Designing a minibinder against a bacterial TusA family protein

The target is a bacterial sulfurtransferase of the TusA family, and the binder is a helical protein of 69 residues.

Target sequence: MDLTNINPEQLLNTCGLTCPMPLLKTKKFLKGMKEGQILEIHGNDPGSKNDIPAWGNKNGNEFLGMSDIDDGVTRYFIKKG

Starting binder: MSRRLRRRLQRIFARALARRRRRYERAVSEDGAEEFFIEIFRRLIRRYGPEMREFARIFLRQIRAVLHQ

In silico complex, binder last:
């Protein structure tokens, strides 16, 4: 998936939080979103690189991809199912 | 609790989750996450004592706030 063509509806910043908090906040935030909407998540917790993709490919949602950016931050993209 | 101690206790907790990866993933996907973390902390408190109990109390407060909203 080419991440530069994704237009996320919502942004959730979890920087400063550690496993499992970024994932749990992502799960809670997605519950309030409409089907088809895309959530962009930012985090700087290394453990979330396993948690978010694994969870995002389950439970009816679709994990669209992730990329590392400056300052140890990773962006994750999930489409609400 | 000092920042150094918190980081050590967090690493211990992270390893406990890694050893129980399947159960952790299931617990987070379902409504059983709080009970799963309580069970883990009971084991860790037995092994690591009162500093882990303080860590667990703070952690569970945060988790309950997220899960019950």
């Amino acid at each position: 998936m080419d991440l530069t063509n994704i237009n996320p509806e919502q942004l959730l910043n979890t920087c400063g939080l550690t496993c499992p908090m970024p994932l749990l906040k992502t799960k809670k935030f997605l519950k309030g979103m409409k089907e088809g909407q895309i959530l962009e998540i930012h985090g700087n917790d290394p453990g979330s690189k396993n948690d978010i993709p694994a969870w995002g490919n389950k439970n009816g949602n679709e994990f669209l991809g992730m990329s590392d950016i400056d300052d140890g931050v990773t962006r994750y993209f999930i489409k609400k199912g | 609790m000092s920042r150094r101690l918190r980081r050590r206790l967090q690493r211990i907790f992270a390893r406990a989750l890694a050893r129980r990866r399947r159960r952790y993933e299931r617990a987070v996907s379902e409504d059983g996450a709080e009970e799963f973390f309580i069970e883990i902390f009971r084991r860790l408190i037995r092994r690591y004592g009162p500093e882990m109990r303080e860590f667990a109390r703070i952690f569970l407060r945060q988790i309950r706030a997220v899960l019950h909203q």

The target's site includes a loop bearing T18, C19 and P20, a helical stretch from M21 to K28, and a second stretch from N50 to N59. The binder meets it mainly with its first and third helices. All structures and effects described here come from computation, not from experiment. Each variant is made from, and compared with, the best design so far.

1. What happens when the binder takes Q to G at position 10 and R to G at position 21? The variant ranks far lower and is discarded. Q10 hydrogen-bonds to the backbone of target C19, and R21 only grazes target N50; with the glycines, no reliable complex emerges. Lost contacts and a floppier first helix could both contribute.

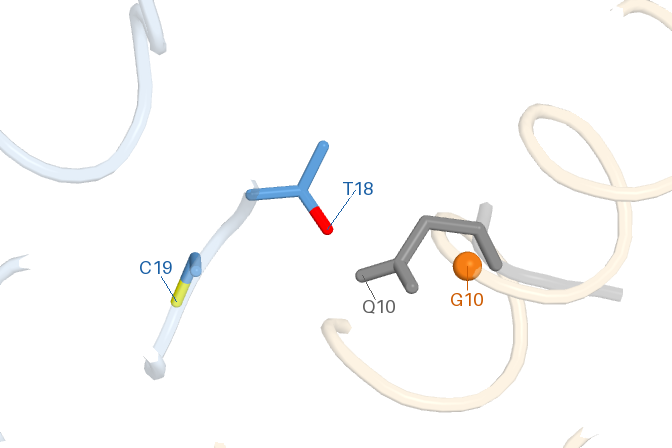
Q to G at position 10 near target T18 and C19, with the old side chain gray, the new one orange and target residues blue. Dashes in these pictures mark polar contacts in a single prediction; the text follows the consensus of the predictions, so the two can differ.

2. How does F to R at position 59, in the third helix, fare? It is predicted to improve binding greatly and gives the best design so far. The phenylalanine rests on target P20, whereas the arginine hydrogen-bonds to T18 and to the backbone of T18 and C19. A long hydrogen-bond donor seems to suit this loop. Binder V28 and S29 also gain contacts with target W55.

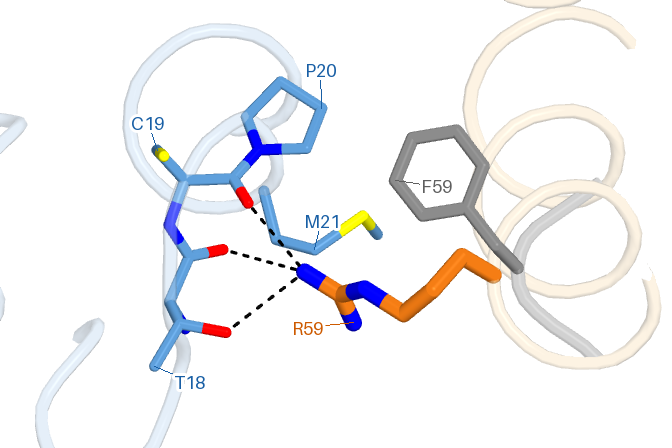
F to R at position 59, with target T18, C19, P20 and M21.

3. What about V to L at position 28 together with R to L at position 59? The modelled interface deteriorates, so neither is kept. L59 lies against target P20 and M21 but cannot make the arginine's hydrogen bonds. L28 retains target L23 and W55 while losing L24 and a backbone hydrogen bond to K27. Either loss could matter.

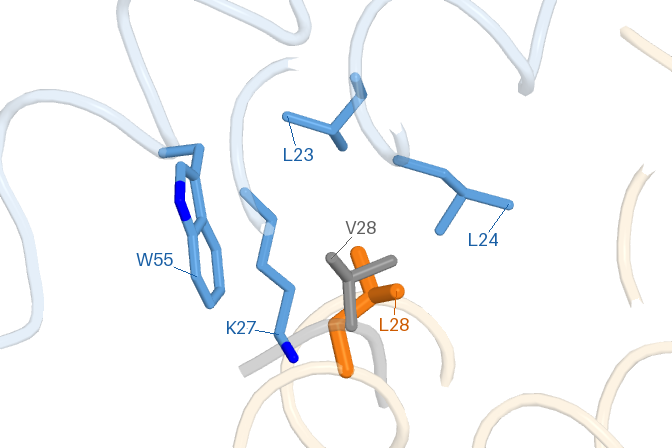
V to L at position 28, with target L23, L24, K27 and W55.

4. Where do R to N at position 20 and R to F at position 21 leave the design? It ranks higher, and both are carried forward. Position 20 has no lasting target contact in either form. R21 touches target N50 and forms a salt bridge with D51, while F21 packs against both and A54. The broader packing may outweigh the salt bridge, though neither substitution is tested alone.

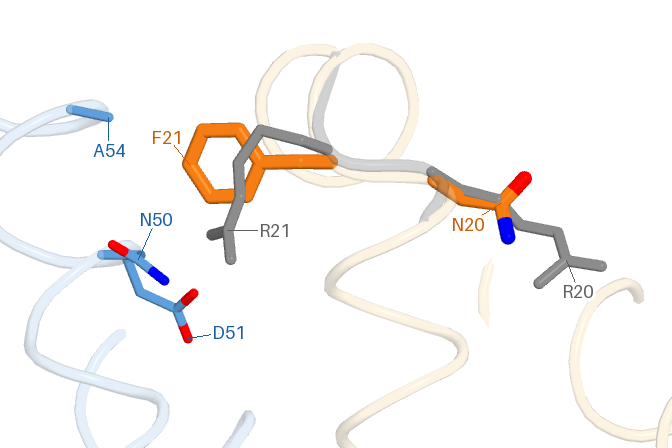
R to F at position 21 and R to N at position 20, with target N50, D51 and A54.

5. What follows from A to V at position 14 and E to Y at position 25? The pair is predicted to be beneficial and joins the best design so far. V14 packs on target C19, which alanine scarcely reaches. Y25 keeps the glutamate's contacts with target W55 and K58, adds L23, D51 and A54, and hydrogen-bonds to D51. A ring with a hydroxyl plausibly suits this partly polar surface, though the credit may be shared.

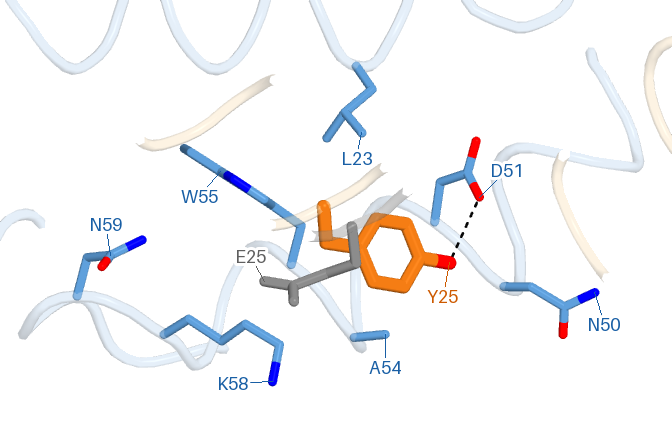
E to Y at position 25, with target L23, D51, A54, W55 and K58.

6. How does the binder respond to F to Y at position 37 and I to W at position 63? The variant ranks far lower and is dropped. Y37, in the second helix, keeps target P20 but loses L24. W63 touches target P20, M21 and L24, as isoleucine does, yet binder V66 loses its hold on L24 and K28. The added bulk may disturb this hydrophobic patch.

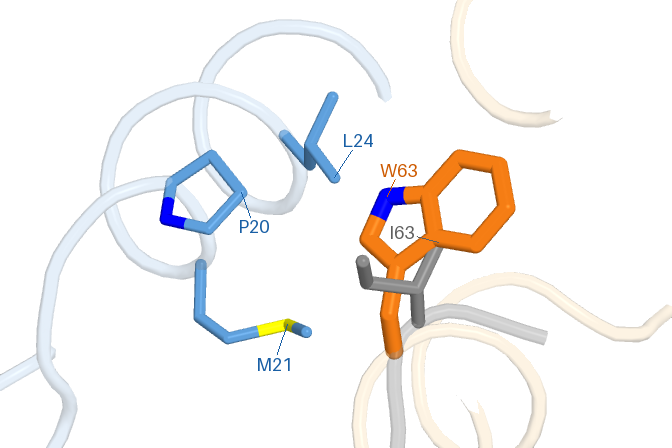
I to W at position 63, with target P20, M21 and L24.

7. What is the effect of S to G at position 29 with F to M at position 37? It is predicted to be neutral, and the best design so far stands. Glycine gives up the serine's hydrogen bonds to target W55 and N59, and methionine keeps P20 but not L24. New backbone hydrogen bonds from binder Y25 and V28 may compensate.

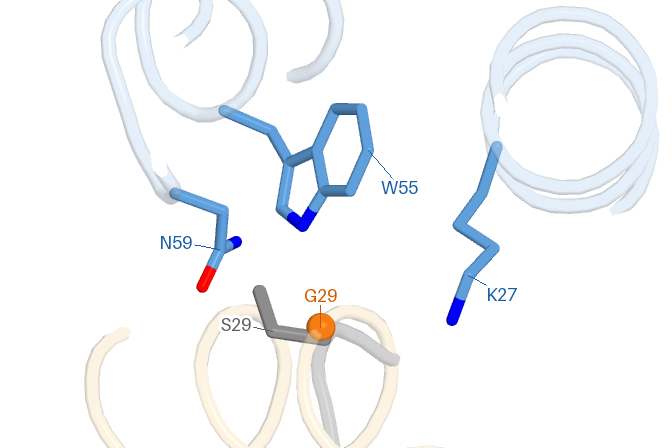
S to G at position 29, with target K27, W55 and N59.

8. And S to D at position 29 with R to W at position 59? This pair is predicted to impair binding severely and is not adopted. D29 still hydrogen-bonds to target N59, but not to W55. W59 trades the arginine's hydrogen bonds for packing on target P20 and M21, again suggesting that packing is a poor replacement here.

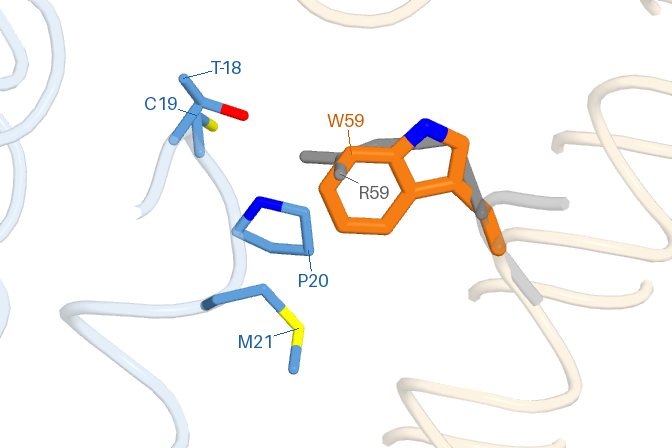
R to W at position 59, with target T18, C19, P20 and M21.

9. What comes of R to E at position 59 and V to A at position 66? The variant ranks lower and is set aside. Glutamate, which cannot donate the arginine's hydrogen bonds, finds no stable partner on the target. Alanine touches target M21 and L24 but loses the valine's contact with K25 and backbone hydrogen bond to K28. Their separate costs are unknown.

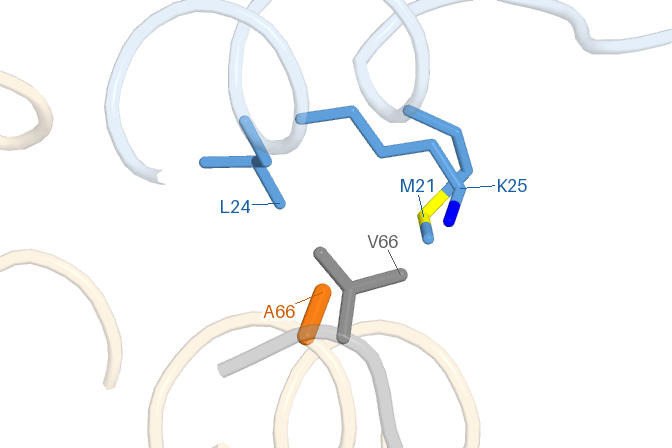
V to A at position 66, with target M21, L24 and K25.

10. What does F to V at position 13 do? The ranking is essentially unchanged, and F13 stays. The ring packs on target P20, while valine makes no lasting contact, so that packing appears dispensable.

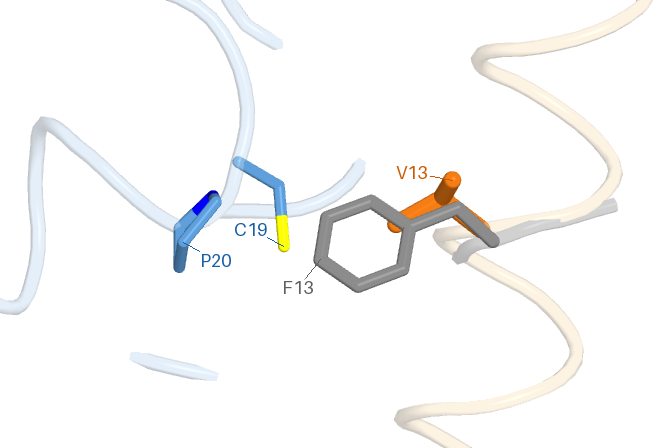
F to V at position 13, with target C19 and P20.

11. How do F to L at position 13 and I to K at position 63 fare? They are predicted to be strongly deleterious and are discarded. F13 touches target P20, and I63 sits against P20, M21 and L24, but the variant has no dependable modelled pose. Since position 13 tolerates valine, a charge in the hydrophobic patch is the likelier cause.

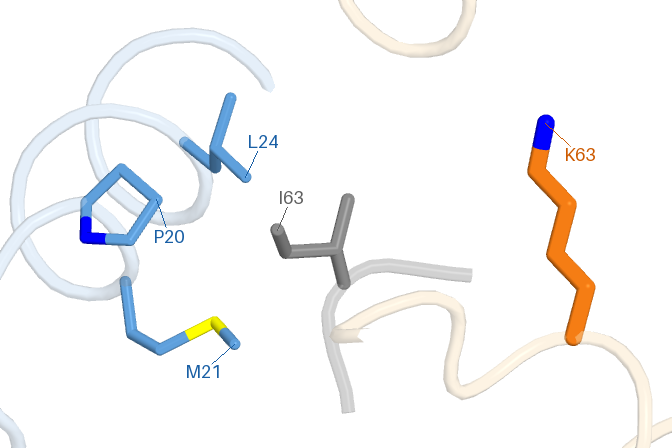
I to K at position 63, with the variant laid onto the earlier design's pose beside target P20, M21 and L24.

12. What about P to A at position 50 and E to D at position 51 of the binder? The pair is predicted to be neutral and is not carried forward. Neither third-helix position engages the target before or after, which probably explains the result.

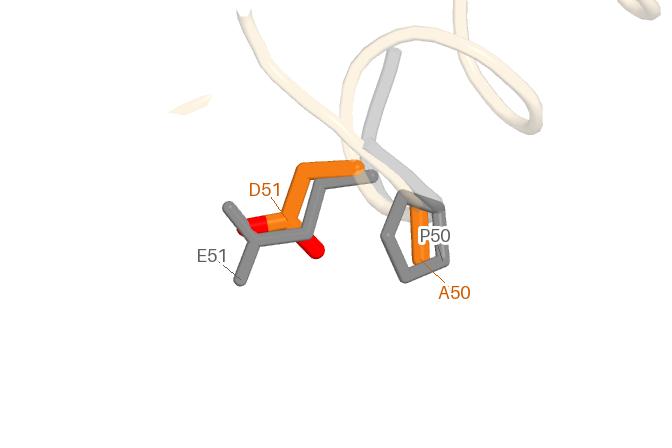
P to A at position 50 and E to D at position 51, with no target residue near enough to draw.

13. What happens with L to F at position 17 and D to Y at position 31? The modelled interface deteriorates sharply, and both are dropped. L17 only brushes target C19, whereas F17 packs on C19, L23 and D51. However, binder Y24 loses target P20 and D51, perhaps displaced by the new ring. Y31, in a loop, also forfeits the aspartate's salt bridge with target K27.

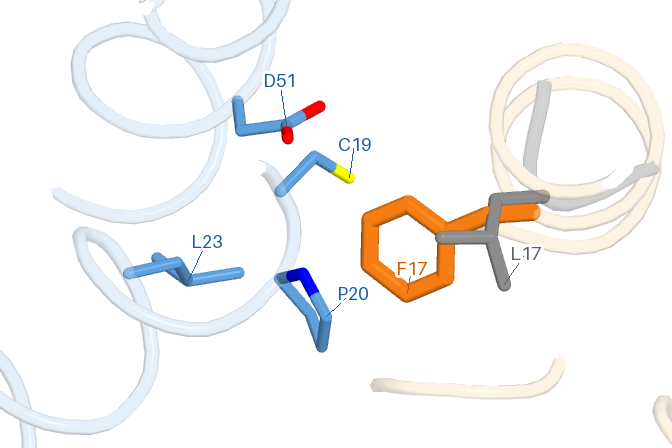
L to F at position 17, with target C19, P20, L23 and D51.

14. Where do Q to K at position 10 and V to E at position 28 lead? The variant ranks far lower and is not kept. K10 exchanges a hydrogen bond to the backbone of target C19 for one to T18 and a salt bridge with D45. E28 loses all the valine's packing on target L23, L24, K27 and W55, and binder S29 and D31 lose their polar contacts. A carboxylate probably suits that largely hydrophobic spot poorly, though the lysine may also shift the binder.

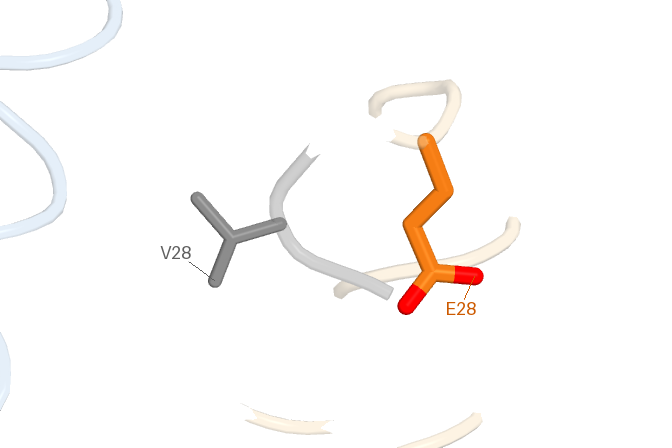
V to E at position 28, with the old binder laid onto the new pose and no target residue near enough to draw.

15. What does L to R at position 17 do alone? It is predicted to be highly deleterious, so leucine remains. Arginine turns a glancing contact with target C19 into packing and adds a salt bridge with D51. Meanwhile binder F37 loses target L24, and R59 loses its bond to the T18 backbone. As with phenylalanine, a larger residue here may unsettle other contacts.

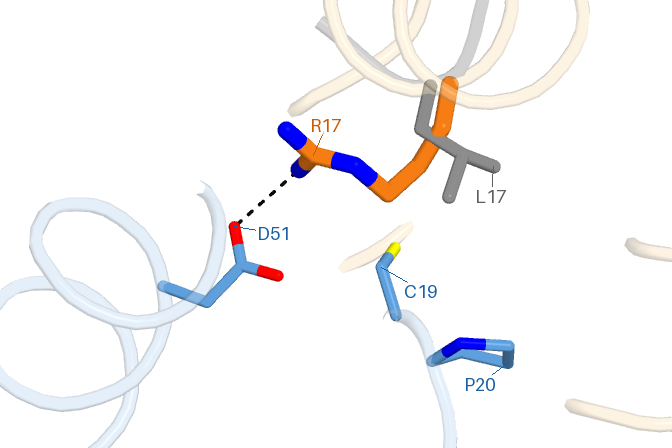
L to R at position 17, with target C19, P20 and D51.

16. How about F to W at position 13? The variant ranks about level, and the best design so far is retained. Tryptophan keeps the packing on target P20 and adds a hydrogen bond to the C19 backbone. Binder R59 loses its bonds to the backbone of the same loop, so gain and loss may cancel.

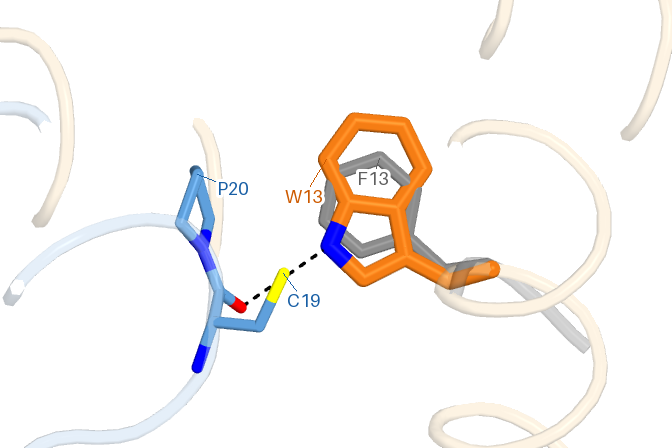
F to W at position 13, with target C19 and P20.

17. What results from V to L at position 28 with V to I at position 66? The pair is predicted to impair binding greatly and is left behind. L28 again loses target L24. I66 keeps target L24 and K25 and adds M21, but lacks the backbone hydrogen bond to K28. Binder Y24 also stops packing on target D51. The fit may be tight, although these modest shifts do not fully explain so large a drop.

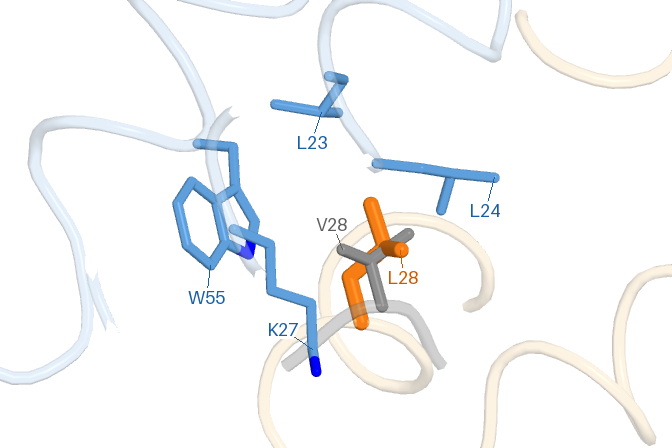
V to L at position 28, with target L23, L24, K27 and W55.

18. What is the effect of Y to R at position 25? The modelled interface deteriorates, and tyrosine stays. Arginine still packs on target A54, W55 and K58, but loses L23 and D51, including the hydrogen bond. It also brings a positive charge close to K58, where repulsion probably adds to the cost.

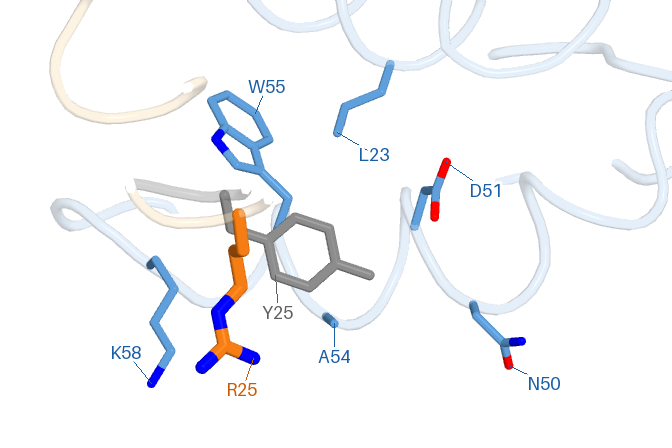
Y to R at position 25, with target L23, D51, A54, W55 and K58.

19. How do F to Y at position 13 and V to L at position 14 fare? The variant ranks far lower and is discarded. Y13 swaps packing on target P20 for a hydrogen bond to the C19 backbone, while binder Q10 loses its own bond there. L14 touches C19 as valine does, but binder V28 loses target K27 and W55. Crowding near the loop may shift the first helix, though neither substitution is isolated.

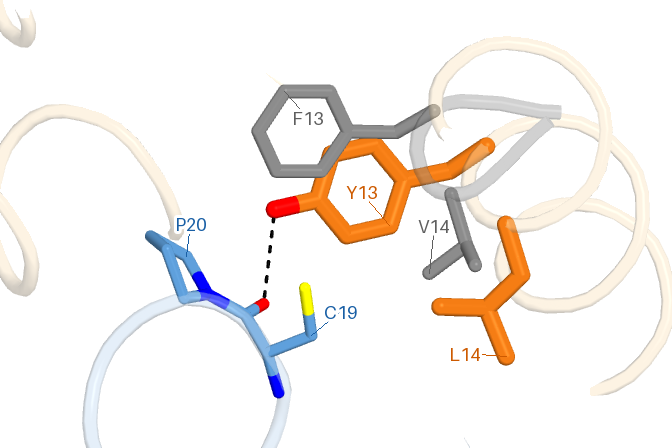
F to Y at position 13 and V to L at position 14, with target C19 and P20.

The best design overall is variant 5, which ranks far higher than the start and has a confidently predicted interface. It carries A to V at position 14, R to N at position 20, R to F at position 21, E to Y at position 25 and F to R at position 59.

Final binder: MSRRLRRRLQRIFVRALARNFRRYYRAVSEDGAEEFFIEIFRRLIRRYGPEMREFARIRLRQIRAVLHQ

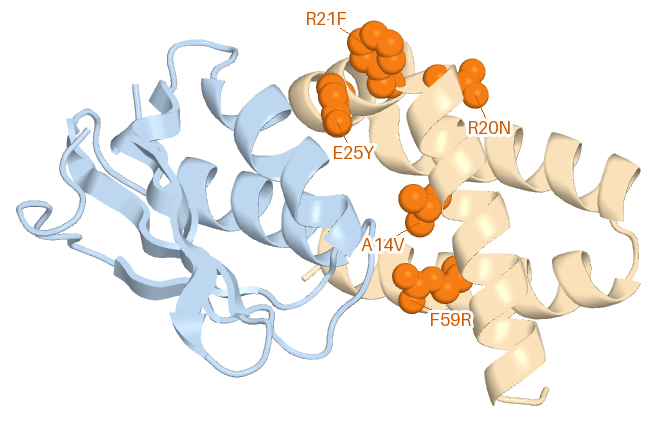
The whole final complex, with the target pale blue, the binder pale orange and the side chains that differ from the start as orange spheres.

At the target's T18 to P20 loop, the predictions favor hydrogen-bond donors, most clearly arginine at binder position 59, with Q10 and V14 alongside. On the hydrophobic patch of target P20, M21, L23 and L24, they favor the compact nonpolar binder residues V28, I63 and V66. Around target D51 and W55, they favor the binder's tyrosines at positions 24 and 25, which both pack and hydrogen-bond. Binder D31 adds a salt bridge with target K27, while positions 13, 29 and 37 tolerate some change.

The predictions disfavor enlarging binder position 17, placing arginine at position 25 beside target K58, and making position 59 hydrophobic or acidic. Extra bulk or charge at positions 28 and 63, and extra bulk at 66, also look costly, although that evidence comes from paired substitutions. A new contact appears worthwhile only when it outweighs those it disturbs.